# An antibody Fv against a Chromobacterium DUF3144 protein

The target, a DUF3144 domain-containing protein from Chromobacterium, has this sequence: MTSPSTLAKPPPAPSQEQQRLLSQTLDACAMAFNCFALLRSTLTALQSQTPPASHQYLLADLSIQVLDDYAARFQHLYAEVQQAPLEAVSETVTTEIPGA

Our starting binder is this antibody Fv: VH: EVQLQQSGAELVKPGASVKLSCTASGFTITDYFMHWVKQRPEKGLEWIGRILSAYDYTKYDPKFQDKATITADTSSNTAYLQLSSLTSEDTAVYYCAGALRKELDYWGQGTTLTVSS VL: DIQMTQSPASLSASVGETVTITCRASGNIGNELAWYQQKQGKSPQLLVYNANNLADGVPSRFSGSGSGTQYSLKINSLQPEDFGSYYCQHTYSSPWTFGGGTKLEIK

Predicted structure:
């Protein structure tokens, strides 16, 4: 062995099951985001039919805020899964651990 | 007539907390979003957050998430802004505002907070 | 988060002139934009909501326009009482951020 520092091979591809789970997670986030976008458009249209300074107007506004809050949570999750999976899976799948 | 009356000026030391108040008359705060806005000289207006007190539902600008706490007391028709771990960056005028729609229709007179190091 | 870029930061004009202040949003805000006027030592006051609707009591020499990411406040025939600072704010999604402001000075 001429270079211990070169023992780290290119990280192996994630397992088929890990890739399937990551893909399913990304798909679920995208579905949720699209659903929230449609609901947001619908609530905005309904809100435009309510009188200004009315309780109904404020409830629609609250509903839109709640949708935005959850959409942001799924967008954040989507970005995290997209950014970290290969690096984390590579480290986790470091079957470079001898004896495995 | 709608009015938002804010509490008086505050002079506080760094590291302390302060609770500013905003009392509404002419409307019931459970029917409106109540907002808080910060203004420093030369910095303009910064949105802090809002509360819909009927549902105890709040939202903050992330910049203020660990600094500010917005609450309301429906029995006194009063919204509150609590600021923690005060520093000189918190020296500002703080406005409460009430929204009939999404925009800020009614504004309090402002409360000056001075954090003396 | 949507950022509002307001320009110019300051503006000098004579009584009777027409001025325009602009705001650019970093994303589409669906015309959910408000304009506020703040005179020295006073609280802000709403001028325009939903991009182009004048608030009650606002003189017709004020007008708002724009769509998508580009919005403007126009003041025709400037009057001495128009001196002050102007702010845009989007009301589309949290955080409901303000533009940096425009200080209007009358020559």
């Amino acid at each position: 062995m001429t270079s211990p520092s070169t023992l780290a091979k290119p990280p192996p591809a994630p397992s088929q099951e890990q890739q399937r789970l990551l893909s399913q997670t990304l798909d679920a986030c995208a579905m949720a985001f699209n659903c929230f976008a449609l609901l947001r458009s619908t609530l905005t249209a309904l809100q435009s039919q309510t009188p200004p300074a009315s309780h109904q107007y404020l409830l629609a506004d609250l509903s839109i805020q709640v949708l935005d809050d959850y959409a942001a949570r799924f967008q954040h999750l989507y970005a995290e899964v997209q950014q970290a999976p290969l690096e984390a899976v590579s480290e986790t799948v470091t079957t470079e651990i001898p004896g495995a | 007539e709608v009015q938002l009356q804010q509490s008086g000026a505050e002079l506080v030391k760094p590291g302390a907390s302060v609770k500013l108040s905003c009392t509404a008359s002419g409307f019931t705060i459970t029917d409106y979003f109540m907002h808080w806005v910060k203004q420093r000289p030369e910095k303009g207006l910064e949105w802090i957050g809002r509360i819909l007190s009927a549902y105890d539902y709040t939202k903050y600008d992330p910049k203020f998430q660990d600094k500010a706490t917005i609450t309301a007391d429906t029995s006194s028709n009063t919204a509150y802004l609590q600021l923690s771990s005060l520093t000189s960056e918190d020296t500002a005028v703080y406005y409460c505002a009430g929204a009939l729609r999404k925009e800020l229709d009614y504004w309090g007179q402002g409360t000056t907070l001075t954090v003396s190091s | 988060d949507i950022q509002m870029t307001q320009s110019p930061a300051s503006l000098s004009a004579s009584v009777g002139e027409t001025v325009t202040i602009t705001c650019r949003a970093s994303g589409n805000i669906g015309n959910e934009l408000a304009w506020y006027q703040q005179k020295q030592g006073k609280s802000p006051q709403l001028l325009v909501y939903n991009a182009n609707n004048l608030a009650d009591g606002v003189p017709s020499r004020f007008s708002g326009s724009g769509s998508g990411t580009q919005y403007s406040l126009k003041i025709n025939s400037l009057q001495p009482e128009d001196f002050g600072s102007y702010y845009c704010q989007h009301t589309y999604s949290s955080p409901w951020t303000f533009g940096g402001g425009t200080k209007l000075e009358i020559k």

The site is mostly helical. It takes in target R40 and Q47, a loop from P52 to S54, and a stretch from H55 to D69 that mixes hydrophobic residues (L58, L59, L62, V66) with polar and acidic ones (D61, Q65, D68, D69).

HC and LC mark the binder's heavy and light chains, each numbered sequentially rather than by an antibody scheme. Every structure and every ranking of binding here is a computer prediction, not a measurement. We compare each mutant with the reference, meaning the best design so far.

1. HC R101W, in CDR-H3, ranks lower than the starting design. The arginine lies against target P52 and Y57, whereas the tryptophan mutant yields no reliable pose, so we have no new contacts to inspect. Plausibly, a rigid double ring cannot follow this surface as a flexible, charged chain does. Arginine stays.

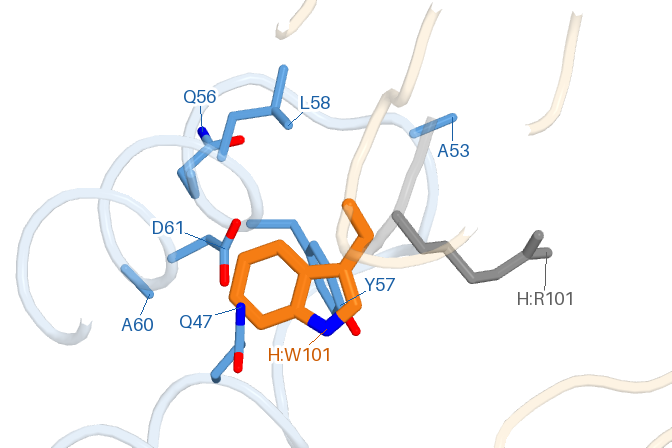
HC R101W is overlaid on the earlier pose near target A53, Y57 and D61, with the old side chain gray, the new one orange and target residues blue. The close-ups each come from a single predicted structure, whose polar contacts are dashed; the discussion ignores those that don't recur across predictions.

2. HC Y55F, in CDR-H2, also ranks lower. The tyrosine rests on target L59 and L62, which should suit phenylalanine too, yet the mutant cannot be placed with confidence. Only the hydroxyl has gone, so we infer that it matters, although the starting contacts do not show why. We keep tyrosine.

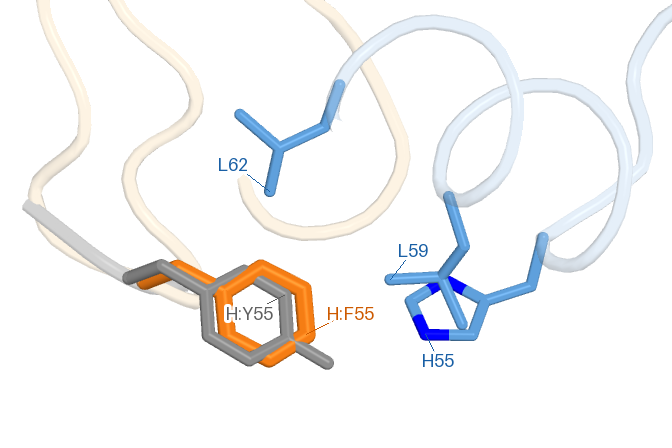
HC Y55F is overlaid on the earlier pose beside target H55, L59 and L62.

3. With HC L100T, in CDR-H3, the design ranks higher. Both residues sit against target A53 and share a backbone-to-backbone hydrogen bond with it. Elsewhere, HC K59 stops packing on target D69 and HC K102 loses its salt bridge to target D61, so the contacts do not explain the gain. Perhaps a smaller, more polar side chain is more comfortable beside this loop. This mutant becomes the reference.

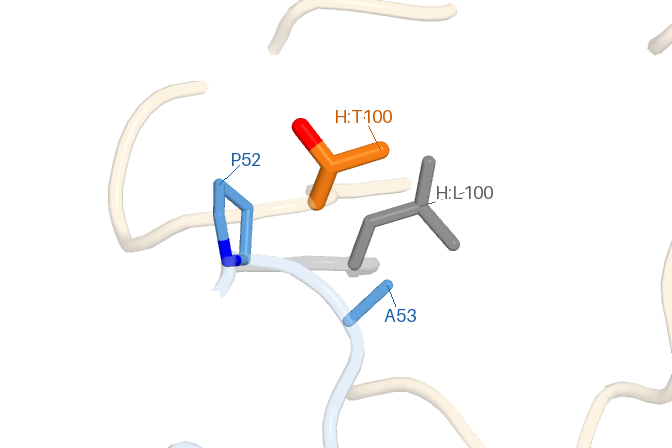
HC L100T is shown with target P52 and A53.

4. LC S93R, in CDR-L3, leaves the ranking about where it was. Serine only grazes target R40 and D68. Arginine reaches D68 and forms a salt bridge, but brings its positive charge close to R40. HC K102 also nears R40 while regaining its bridge to D61, and LC E32 pairs with R40. Attraction and repulsion may roughly cancel, and the reference stands.

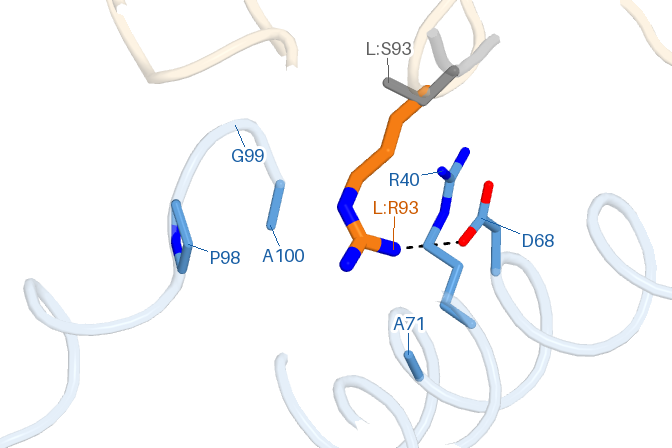
LC S93R is shown with target residues including R40 and D68.

5. The double mutant HC D31T/LC S94T ranks about level with the reference. In CDR-H1, threonine skims target L58 just as aspartate does. In CDR-L3, threonine turns a faint contact with target Q65 into packing and a hydrogen bond, and HC F33 picks up contact with target L62. These additions bring no net advantage, and neither replacement is retained.

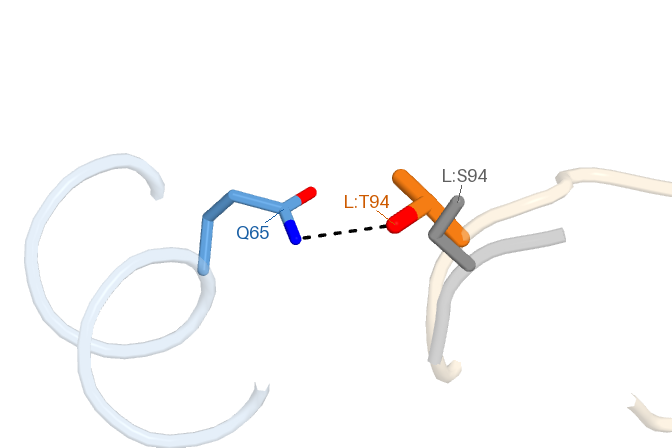
LC S94T is shown beside target Q65.

6. LC Y92F, in CDR-L3, makes little difference to the ranking. Either residue leans on target R40 and hydrogen-bonds to it through the backbone. Neither interaction needs the hydroxyl, which probably explains the tolerance. Tyrosine remains.

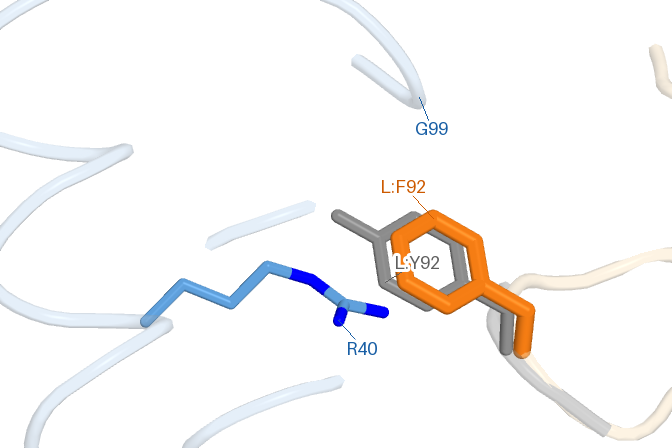
LC Y92F is shown with target R40 and G99.

7. LC W96F, also in CDR-L3, ranks higher. Tryptophan and phenylalanine both just brush target Q65, so direct contacts offer no explanation. This position typically lies where the two antibody chains meet, and a smaller ring might let the neighbouring loops settle better. We carry it forward alongside HC L100T.

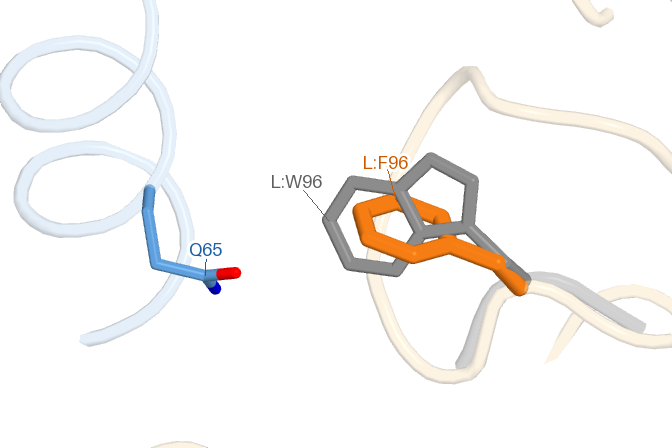
LC W96F is shown near target Q65.

8. For HC D31W, the ranking is lower. Aspartate scarcely reaches target L58, while tryptophan presses against both L58 and H55, and HC Y57 gains contact with target V66. However, HC Y55 loses a hydrogen bond to target H55 that is present in this reference. Since threonine was tolerated here in a double mutant, bulk seems a likelier problem than the lost charge. That bond also suggests a role for the hydroxyl removed in mutant 2. Aspartate stays.

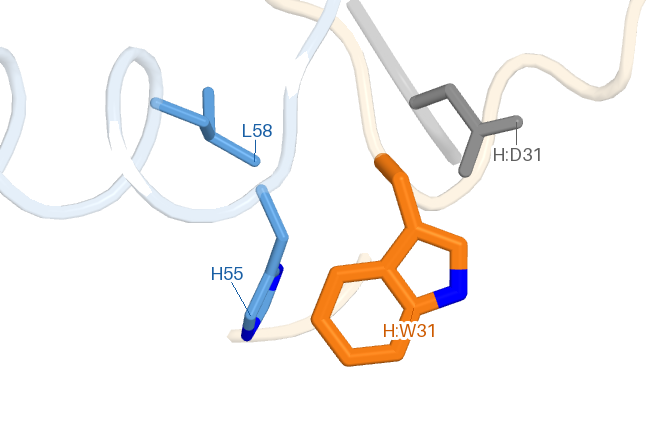
HC D31W is shown with target H55 and L58.

9. LC Y92F, now on the reference containing LC W96F, again ranks about the same. The packing and backbone hydrogen bond to target R40 persist. HC Y57 adds contact with target V66, and HC K59 with target D69, to no evident benefit. The hydroxyl looks dispensable in both backgrounds, and the reference is unchanged.

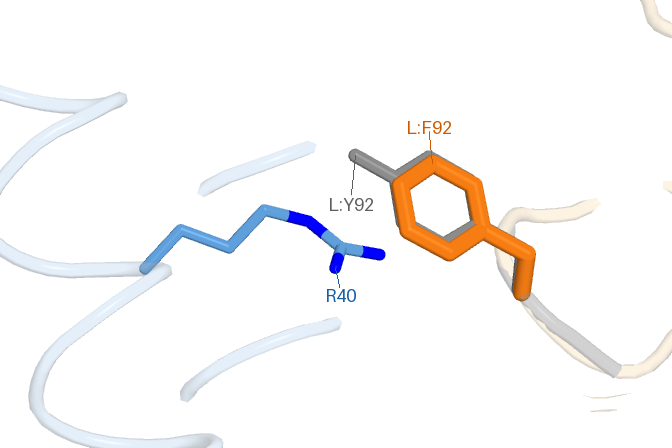
LC Y92F is shown next to target R40.

10. LC S93Y ranks neither clearly higher nor lower. Where serine makes only glancing contact, the ring lies against target R40, D68 and P98, the last near the target's C-terminus. There is evidently room for a large residue, but filling it seems to earn little. We keep serine.

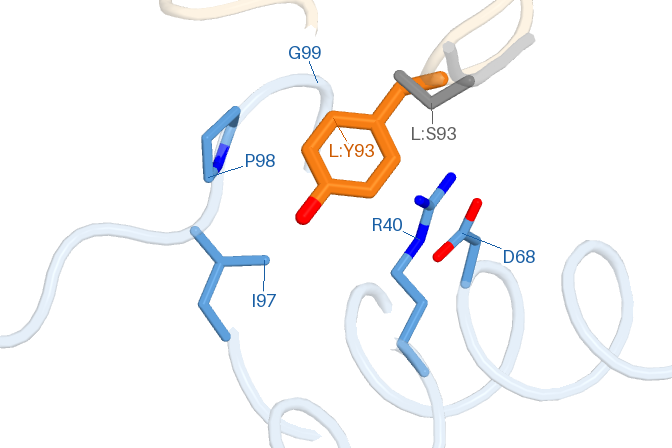
LC S93Y is shown with target residues including R40, D68 and P98.

11. HC K102N, in CDR-H3, ranks far lower. In the reference, the lysine packs against target D61, and in several other models it forms a salt bridge there. With asparagine, no dependable pose emerges. The replacement removes both reach and positive charge beside an acidic residue, and either loss could be responsible. Lysine stays.

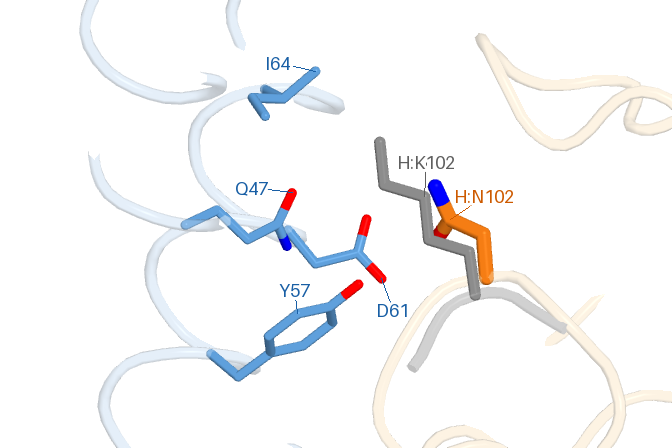
HC K102N is overlaid on the earlier pose among target Q47, Y57, D61 and I64.

12. Together, HC F33W/LC S93R rank higher. In CDR-H1, phenylalanine lies on target L58 and D61; tryptophan lies on L62 and hydrogen-bonds to D61, something its ring NH allows and phenylalanine cannot do. The arginine packs on target D68, again with its charge near R40. HC Y57 and K59 gain packing on target V66 and D69, respectively, and HC K102 bonds to target Q47. LC S93R alone was neutral on an earlier reference, which hints at the tryptophan, but HC F33W is never tested alone. Both enter the reference.

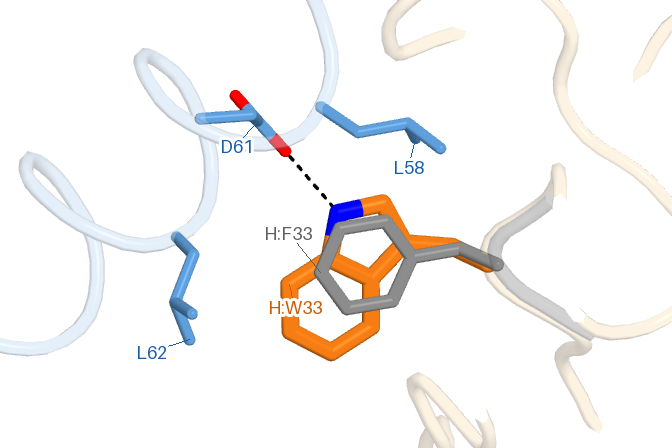
HC F33W is shown with target L58, D61 and L62.

13. HC L52A, in CDR-H2, ranks higher as well. Leucine covers target L58 and L62, whereas alanine hardly meets L58. Yet HC W33 now packs on L58, and both the HC T30 backbone and HC D31 hydrogen-bond to target H55, although HC K102 loses its bond to Q47. A reasonable reading is that trimming the leucine gives the tryptophan room and lets CDR-H1 approach the helix. This is our new reference.

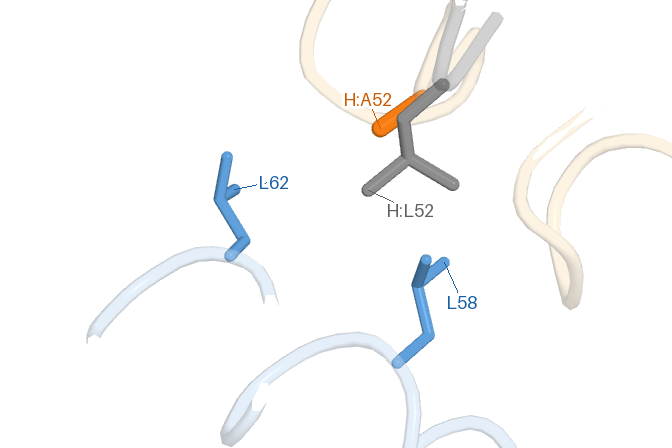
HC L52A is shown with target L58 and L62.

14. LC E32Y, in CDR-L1, produces no real shift in rank. Glutamate has no lasting target contact in this reference, and tyrosine only grazes target T44. HC K102 recovers its bond to target Q47 but stops packing on D61, while LC R93 leaves both target D68 and the like-charged R40. These trades may balance, and we keep glutamate.

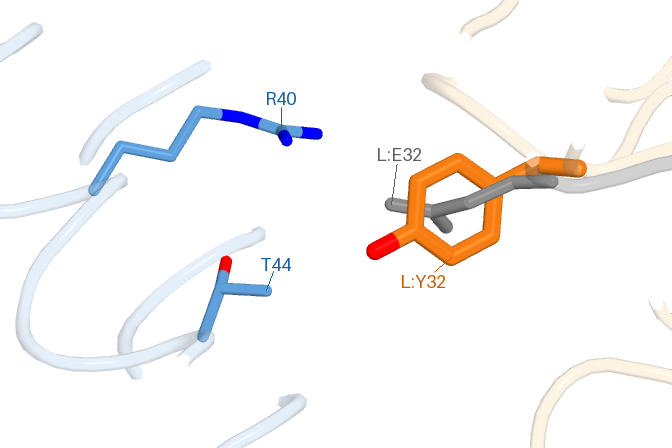
LC E32Y is shown with target R40 and T44.

15. LC G30D, also in CDR-L1, ranks about the same. Neither glycine nor aspartate makes a stable contact with the target, so the added charge presumably faces solvent. Glycine stays.

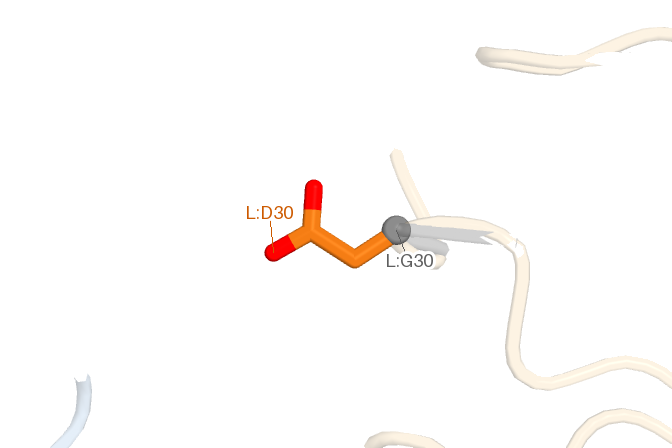
LC G30D is shown with no target residue near enough to draw.

The best design is mutant 13, carrying HC F33W/L52A/L100T and LC S93R/W96F. It ranks far higher than the start, and its predicted interface is of moderate confidence.

Its sequence is: VH: EVQLQQSGAELVKPGASVKLSCTASGFTITDYWMHWVKQRPEKGLEWIGRIASAYDYTKYDPKFQDKATITADTSSNTAYLQLSSLTSEDTAVYYCAGATRKELDYWGQGTTLTVSS VL: DIQMTQSPASLSASVGETVTITCRASGNIGNELAWYQQKQGKSPQLLVYNANNLADGVPSRFSGSGSGTQYSLKINSLQPEDFGSYYCQHTYRSPFTFGGGTKLEIK

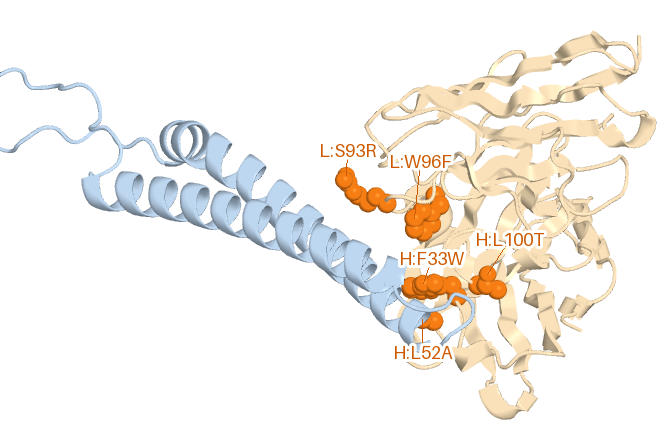
The final complex shows the target in pale blue and the binder in pale orange, with side chains that differ from the start as orange spheres.

What, then, does this target want? The predictions favor a mainly heavy-chain interface that lays aromatic rings on the hydrophobic helix face and bonds to its polar borders. HC W33, Y55 and Y57 surround target L62, while hydrogen-bonding to target D61, H55 and D69, respectively. Long, positive side chains meet the acids: HC R50 and K102 at D61, and HC K59 at D69. HC R101 lies along target P52 and Y57. Of these positions, only HC 33, 55, 101 and 102 were varied, so the others rest on modelled contacts alone.

Around that core, the predictions favor smaller residues: alanine at HC 52 next to W33, threonine at HC 100 and phenylalanine at LC 96. LC 92 accepts tyrosine or phenylalanine against target R40, while LC 30, 32 and 93 look permissive. They argue against tryptophan at HC 31 or 101, removing the HC Y55 hydroxyl and, most strongly, exchanging HC K102 for a short, neutral residue. Extra contact alone is a poor guide to predicted binding here, and making room for a neighbour can be worth more.